# Replacing residues in a minibinder against thioredoxin

The target is thioredoxin from Paenibacillus.

Target sequence: MAIQAIEEEEWLQLSRIGHGWDAVLFTTPLCGTCKVAERMLEVADAAGVTATLYRINLNFAPMLREQWRIESVPCLALVHRGKLVRKEYAMRSVDHVFRLLRELP

Starting minibinder: PFLFLTAEALRVLFAGFARSEKDAPPLEDFRELQRDFSAENVKRFLRKHRDSGFVRKVIEDPDRFARFLRVATGDEEAAEEVKEELRRLAG

A model of the two together, with the target as the first chain:
Amino acid sequence: MAIQAIEEEEWLQLSRIGHGWDAVLFTTPLCGTCKVAERMLEVADAAGVTATLYRINLNFAPMLREQWRIESVPCLALVHRGKLVRKEYAMRSVDHVFRLLRELP
Amino acid sequence: PFLFLTAEALRVLFAGFARSEKDAPPLEDFRELQRDFSAENVKRFLRKHRDSGFVRKVIEDPDRFARFLRVATGDEEAAEEVKEELRRLAG
């Protein structure tokens, strides 16, 4: 499954009925390190992960930014059944990202 | 953005297809692959390890491994070449 670019409002609606894991990458358009993080996620997804992967532009996500206290980009938010479990700002390598996503309980 | 896949990353990602690191090829063989991540070297790697539990799992779903290569390299032709080799190894 490819990473789904999505708006904050739509994600909030989907999260109300979610039953599994979601991973939400927060980005902004002019963030070079975000593009690298997104590429790492694409490769990890192709190798096989259980979470549904989303990308949200933080400039247009004021509610999630406030609610989840997203302090910088890139930020990978791990969400279980619509509730934030973990924020990861240090996406150092593809293998780190893959293990993080593959090993979700 | 360009993404460099280290030997350790390659080993972890390949082990993901096998769902186990137990029977993964040694890290040194992934260093050779890191140096030149090409269709020819991937095919050589798969042939070298064809009797491993890892390659037996990859052979079960050549399309999935080909998709991974296409995403990782951006090279559709290389991915198709490797997919054809996996089918040959399976049959």

All structures and binding effects here are computed rather than measured, so they may be mistaken.

## p.Val71Ser

Problem: The reference is the best design so far, initially the starting one. How does it compare with a candidate carrying serine at position 71, in binder helix 5?

Solution: The candidate scores below the reference. Val71 lies against the target's Glu42, Val43 and Ala46, and its backbone hydrogen-bonds to Arg39. Serine keeps that bond but packs only against Val43. The binder's Leu13 and Phe68 now reach Val43 too, apparently without making up for the smaller, more polar side chain.

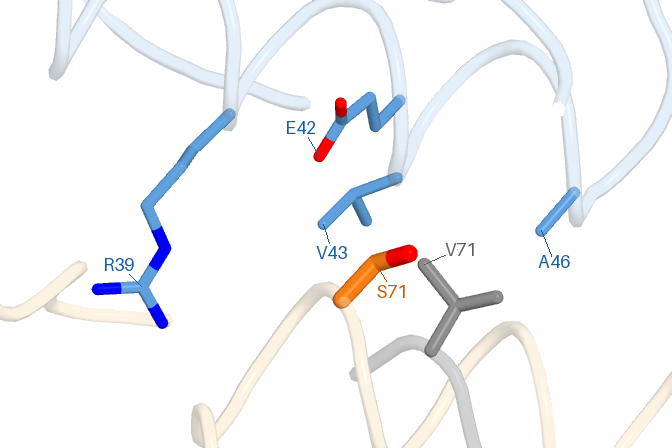
p.Val71Ser beside target Arg39, Glu42, Val43 and Ala46, with the old side chain gray, the new one orange and target residues blue. The close-ups each come from a single predicted structure, whose polar contacts are dashed; the text follows the consensus of the predictions, so the two can differ.

## p.Leu13Phe

Problem: What happens when Leu13, in binder helix 1, becomes aromatic?

Solution: The result is a large predicted loss. Leucine nestles among the target's nonpolar Ala47, Val94 and Phe98, whereas the candidate has no reliable binding pose. Phenylalanine is also hydrophobic, so its larger, rigid ring may be the wrong shape.

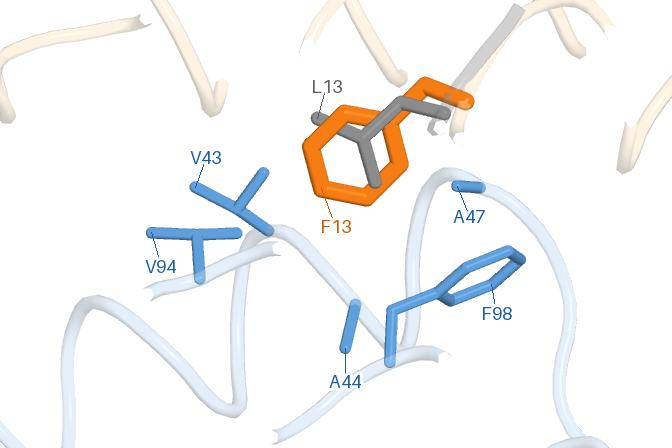
p.Leu13Phe with target Val43, Ala47, Val94 and Phe98.

## p.Ala9Leu, p.Leu13Gln and p.Val71Asn

Problem: How does the binder fare with these replacements across helices 1 and 5?

Solution: It scores far below the reference, and its placement becomes uncertain. Ala9, which touches the target's Asp95, grows larger, while the nonpolar contacts Leu13 and Val71 become polar amides. Burying amides could be costly, but the effects cannot be separated.

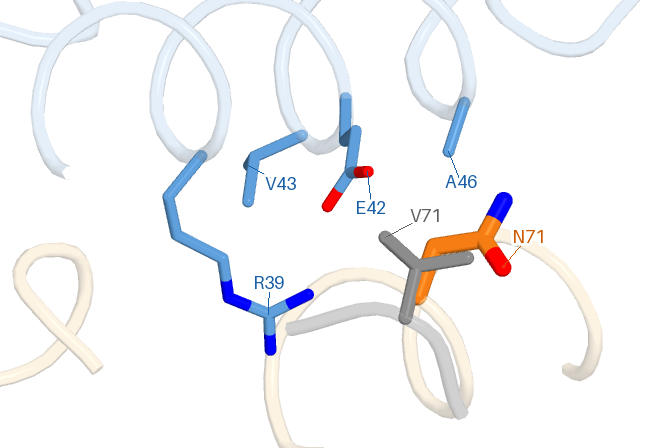
p.Val71Asn laid onto the reference pose, near target Arg39, Glu42, Val43 and Ala46.

## p.Leu3Met, p.Phe17Met and p.Glu21Tyr

Problem: What follows from changing two binder loop residues together with Phe17 in helix 1?

Solution: A large loss is predicted, with no dependable pose. In the reference, Leu3 rests on the target's Arg39, Met40, Val43 and Val94, Phe17 covers Ala47, and Glu21 forms a salt bridge with Arg99. Flexible methionines may fit less snugly, and tyrosine lacks the charge, but no single cause is isolated.

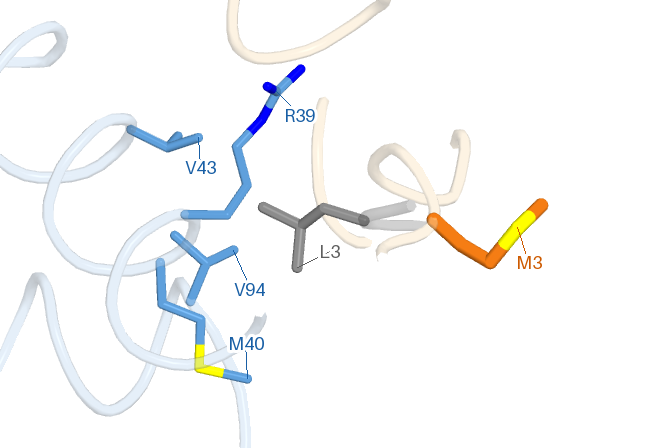
p.Leu3Met with target Arg39, Met40, Val43 and Val94.

## p.Arg67Lys

Problem: Does it matter which positive residue occupies position 67 in binder helix 5?

Solution: The candidate scores about level with the reference, which stays in place. Arg67 forms a salt bridge with the target's Asp45 and leans on Ala46, while lysine holds no lasting contact. Those interactions seem to add little, perhaps because exposed charges are well satisfied by water.

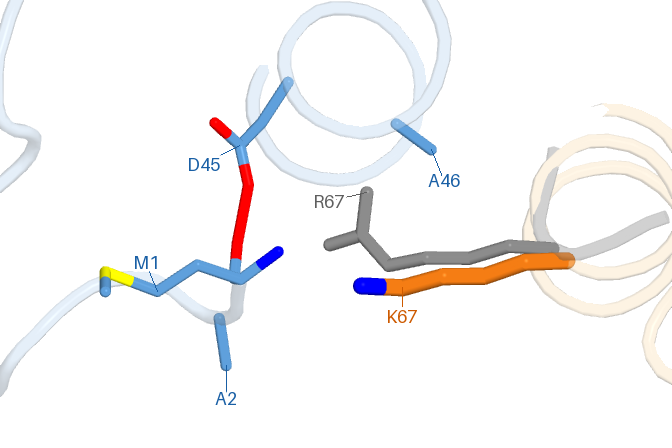
p.Arg67Lys near target Asp45 and Ala46.

## p.Leu13Arg

Problem: What does a long, charged side chain do at binder position 13?

Solution: This candidate falls far below the reference. Leucine's packing on the target's Ala47, Val94 and Phe98 gives way to an unresolved binding mode. Arginine probably suits that site in neither size nor charge, since burying a charge means stripping away its water.

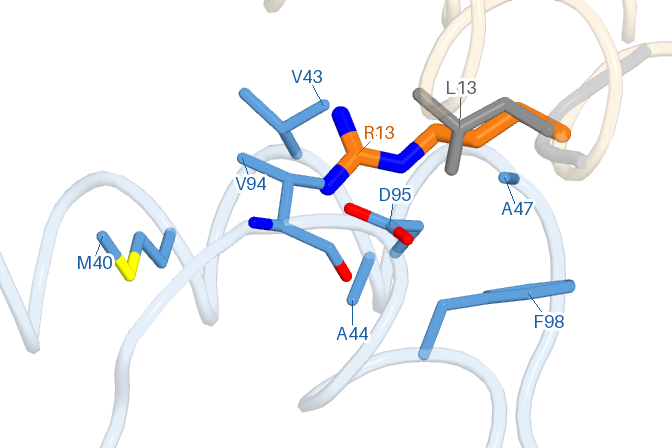
p.Leu13Arg laid onto the reference pose, among target Val43, Ala47, Val94, Asp95 and Phe98.

## p.Phe2His

Problem: What is the effect of histidine at position 2, in the binder's N-terminal loop?

Solution: It brings a predicted gain, and the candidate becomes the reference. Neither side chain contacts the target steadily. Elsewhere, the backbone of binder Pro1 gains a hydrogen bond to the target's Arg39, and binder Leu13 now touches Val43. The benefit may be indirect, through a change in how the loop settles.

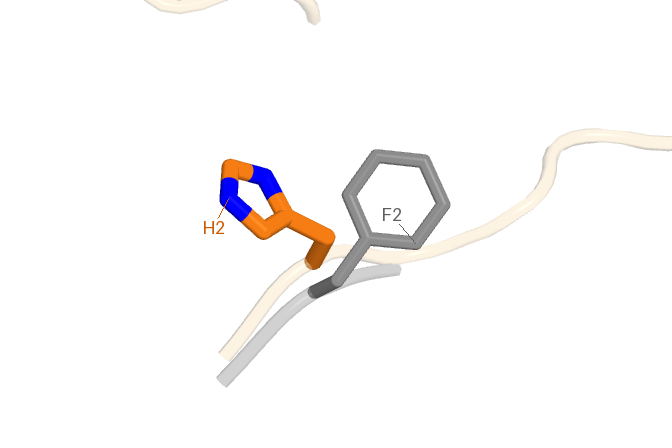
p.Phe2His, with no target residue near enough to be drawn.

## p.Val12Pro, p.Leu13Pro and p.Gly16Pro

Problem: With His2 carried forward, how does binder helix 1 respond to three prolines?

Solution: The prediction is a large loss, and the complex cannot be modelled with confidence. Besides Leu13's packing, the reference has Val12 against the target's Asp95, Phe98 and Arg99, and Gly16's backbone bonded to Arg102. Proline cannot donate a backbone hydrogen bond, so the trio likely disrupts the helix presenting these contacts.

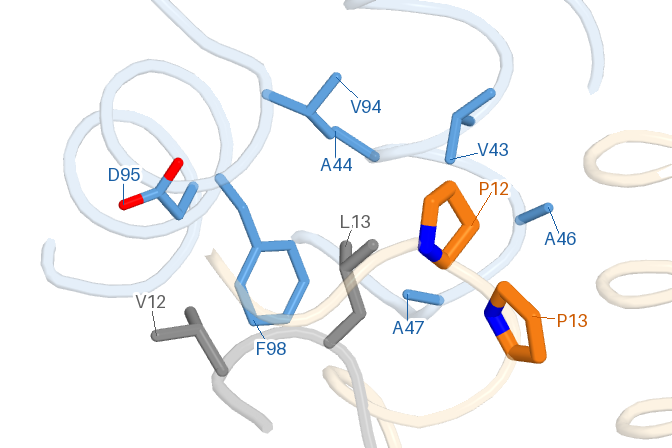
p.Val12Pro and p.Leu13Pro laid onto the reference pose, near target Val43, Ala47, Val94, Asp95 and Phe98.

## p.Phe68Arg

Problem: How does exchanging a ring for a charge in binder helix 5 turn out?

Solution: The candidate lands far below the reference. Phe68 covers the target's Ala46 and Ala47, but with arginine no trustworthy pose emerges. Alanine methyl groups offer a charge no partner, which plausibly explains why the nonpolar ring does better.

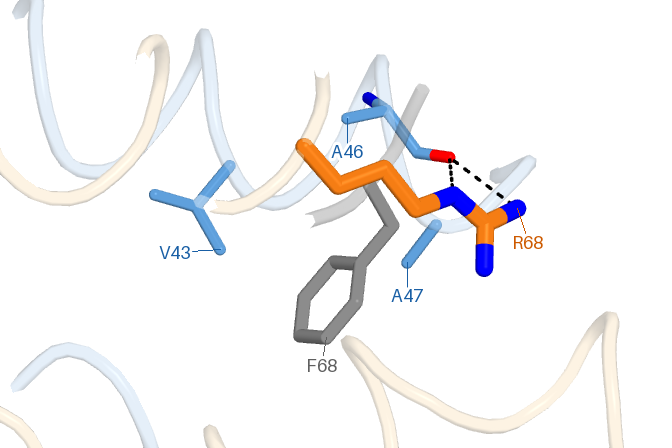
p.Phe68Arg with target Val43, Ala46 and Ala47.

## p.Glu21Met, p.Arg64Pro and p.Phe68Asn

Problem: What comes of pairing a binder loop replacement with two in helix 5?

Solution: Together they give a large predicted loss and leave the docking uncertain. Methionine cannot reproduce Glu21's salt bridge to the target's Arg99, proline lacks the side chain with which Arg64 bonds to the target's Ala47 backbone, and asparagine removes the ring over Ala46 and Ala47. Any of these could contribute.

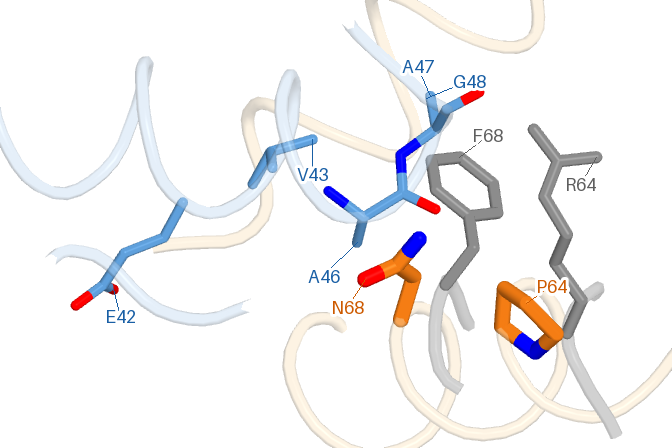
p.Arg64Pro and p.Phe68Asn laid onto the reference pose, near target Val43, Ala46, Ala47 and Gly48.

## p.Leu13Ser

Problem: How does a small, polar residue perform at binder position 13?

Solution: Serine scores far below leucine. The reference side chain fills the space between the target's Val43, Ala47, Val94 and Phe98, while the candidate finds no convincing pose. Serine would presumably leave a gap and put a hydroxyl in oily surroundings.

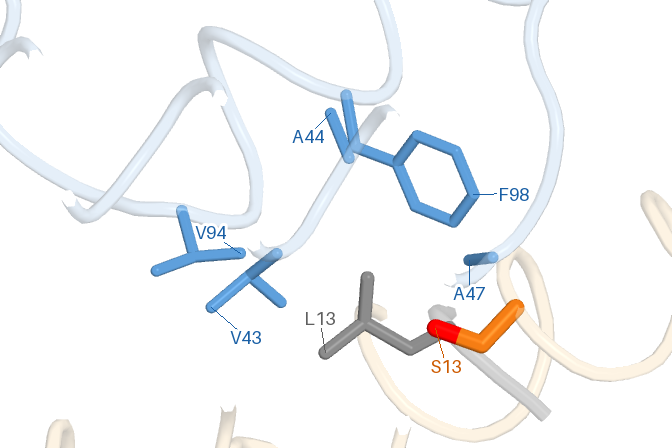
p.Leu13Ser with target Val43, Ala47, Val94 and Phe98.

## p.Phe4His, p.Lys57Glu and p.Gly91Gln

Problem: What happens when the binder's N-terminal loop, helix 4 and C-terminus change together?

Solution: The candidate scores above the reference and takes its place, so all three replacements carry forward. None of these positions has a stable target contact before or after. The contacts therefore do not explain the gain, and no one replacement can be credited.

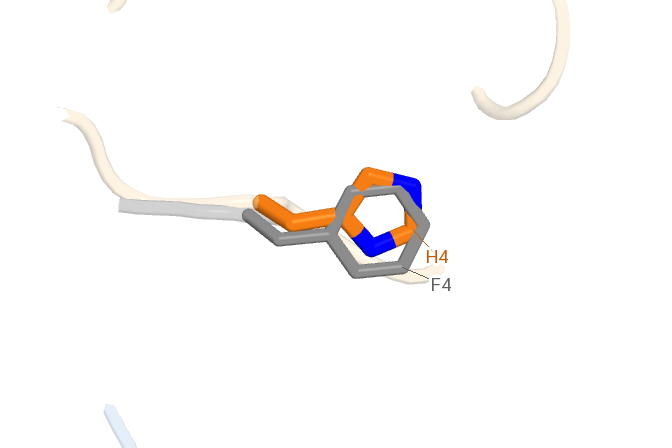
p.Phe4His, with no target residue within drawing range.

## p.Val12Lys, p.Phe68Leu and p.Val71Met

Problem: How do a lysine in binder helix 1 and two nonpolar exchanges in helix 5 compare with the reference?

Solution: They produce a large predicted loss, with no credible pose. Lysine puts a positive charge where Val12 meets the target's Phe98 and Arg99. Leucine and methionine reshape the surface that lies over the target's Val43, Ala46 and Ala47. Repulsion or poor fit could be responsible, but this candidate cannot distinguish them.

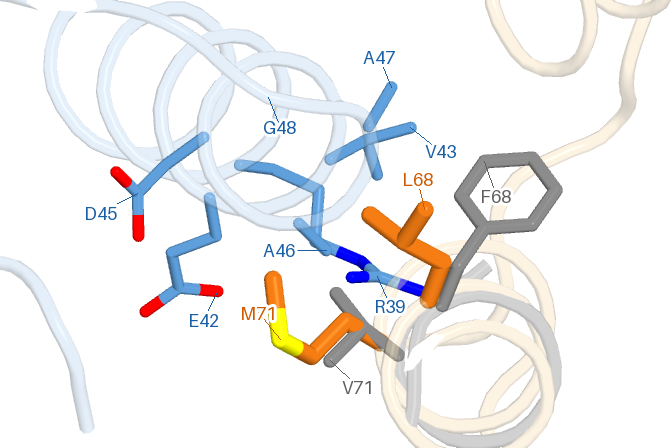
p.Phe68Leu and p.Val71Met laid onto the reference pose, near target Arg39, Glu42, Val43, Ala46 and Ala47.

## p.Ala72Leu

Problem: What does a larger nonpolar side chain do at position 72 in binder helix 5?

Solution: A gain is predicted, making this candidate the new reference. Alanine only grazes the target's Arg39 and Val43. Leucine packs against Val43, and its backbone hydrogen-bonds to Arg39. The binder's Leu5 loses touch with the target's Val94, but fuller coverage of Val43 seems to outweigh that.

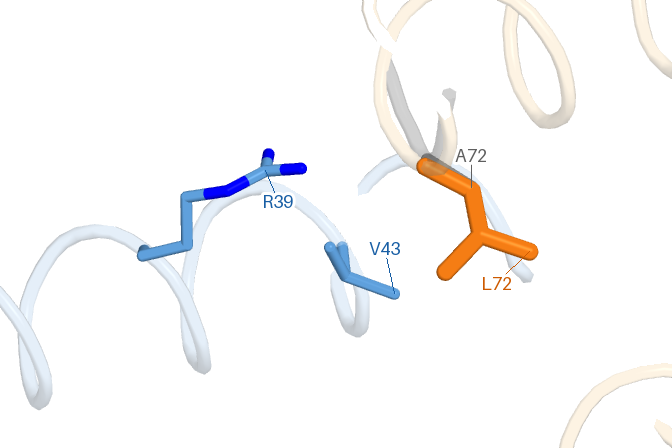
p.Ala72Leu beside target Arg39 and Val43.

## p.Glu21Arg

Problem: What is the result of reversing the charge at binder loop position 21?

Solution: The candidate comes in below the reference. Glu21 pairs with the target's Arg99, whereas arginine makes no persistent contact. Losing the salt bridge is the likely cost, possibly compounded by repulsion from the target's Arg99 and Arg102.

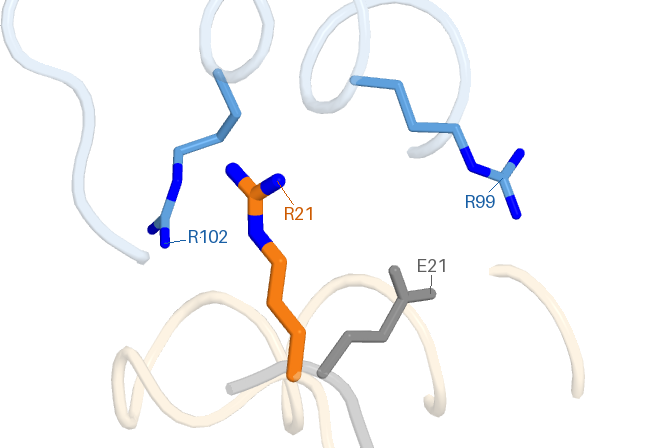
p.Glu21Arg near target Arg99 and Arg102.

## p.Leu72Glu

Problem: How does an acidic residue compare with leucine at binder position 72?

Solution: It causes a large predicted loss. Glutamate keeps the backbone bond to the target's Arg39 but forms no salt bridge with it. Both this position and binder Leu13 lose their packing on the target's Val43, although binder Leu5 regains Val94. This suggests that covering Val43 matters and that the backbone bond alone is insufficient.

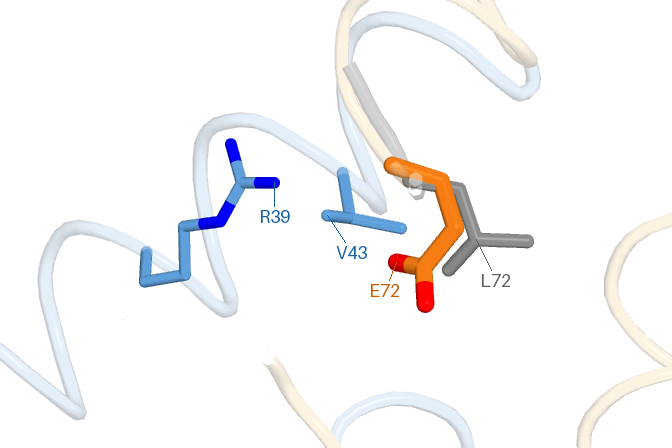
p.Leu72Glu beside target Arg39 and Val43.

## p.Leu13Ile

Problem: What happens when the binder's Leu13 is exchanged for its isomer?

Solution: Isoleucine scores far below the reference. Where leucine reaches the target's Val43, Ala47, Val94 and Phe98, isoleucine retains only Phe98, though binder Leu5 recovers its contact with Val94. The two have the same size and similar hydrophobicity, so branching closer to the backbone probably spoils the fit.

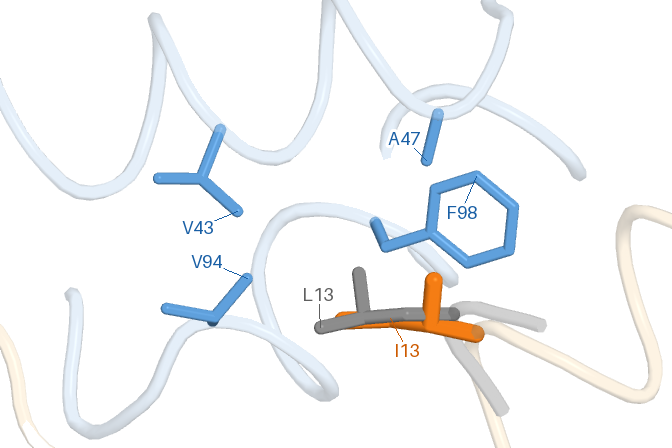
p.Leu13Ile with target Val43, Ala47, Val94 and Phe98.

## p.Leu13Thr, p.Gly16Tyr and p.Val71Met

Problem: Where does this combination in binder helices 1 and 5 stand?

Solution: It sits far below the reference, with no well-defined pose. Threonine brings polarity and early branching to Leu13's site, tyrosine adds bulk where Gly16 bonds to the target's Arg102, and methionine lengthens the side chain facing Val43 and Ala46. The other results at position 13 make threonine a suspect, but its share is unknown.

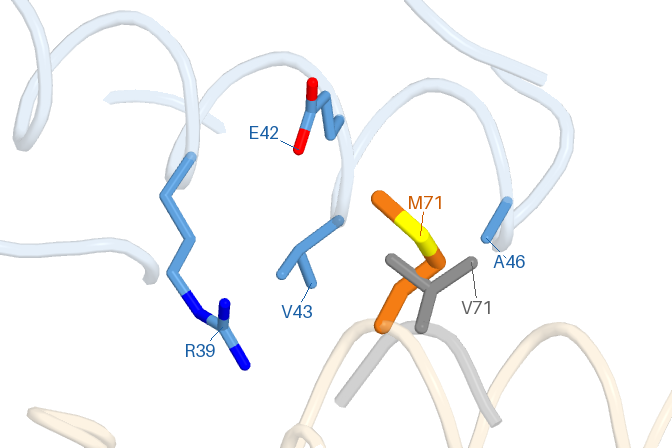
p.Val71Met with target Arg39, Glu42, Val43 and Ala46.

## The resulting design

The best design carries p.Phe2His, p.Phe4His, p.Lys57Glu, p.Ala72Leu and p.Gly91Gln. It scores far above the starting design, and its interface is predicted with confidence.

Final sequence: PHLHLTAEALRVLFAGFARSEKDAPPLEDFRELQRDFSAENVKRFLRKHRDSGFVREVIEDPDRFARFLRVLTGDEEAAEEVKEELRRLAQ

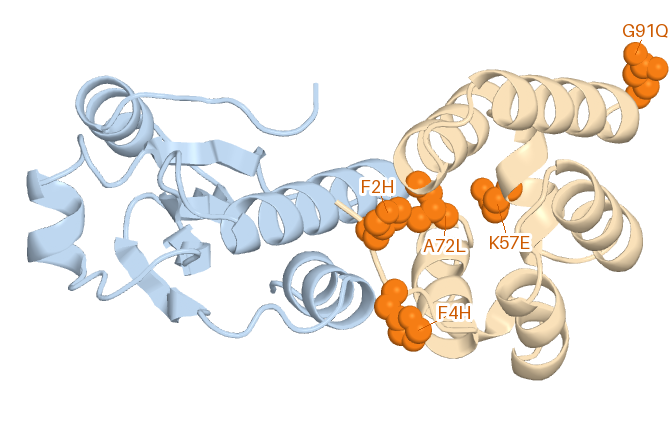
The whole final complex, with the target pale blue, the binder pale orange and side chains that differ from the start as orange spheres.

## What this target wants from a binder

The predictions favor closely fitted nonpolar side chains over the target's Val43, Ala46, Ala47, Val94 and Phe98. Binder position 13 wants leucine: phenylalanine, arginine, serine and even isoleucine each give a large predicted loss. In helix 5, the favored set is Phe68, Val71 and Leu72. The binder's Leu3, Ala9, Val12, Gly16, Phe17 and Arg64 also line the modelled interface, but they change only in combinations, so their individual needs remain uncertain.

Among polar contacts, the predictions favor an acidic binder residue at position 21, facing the target's Arg99, while the salt bridge from binder Arg67 to Asp45 appears dispensable. The target's Arg39 hydrogen-bonds to the binder's backbone at positions 1, 71 and 72. Positions without direct contact can matter too, as binder His2 shows.

The predictions argue against charged or small polar residues over the nonpolar patch, a positive charge facing Arg99, a cluster of prolines in helix 1, and assuming that one hydrophobic side chain can stand in for another.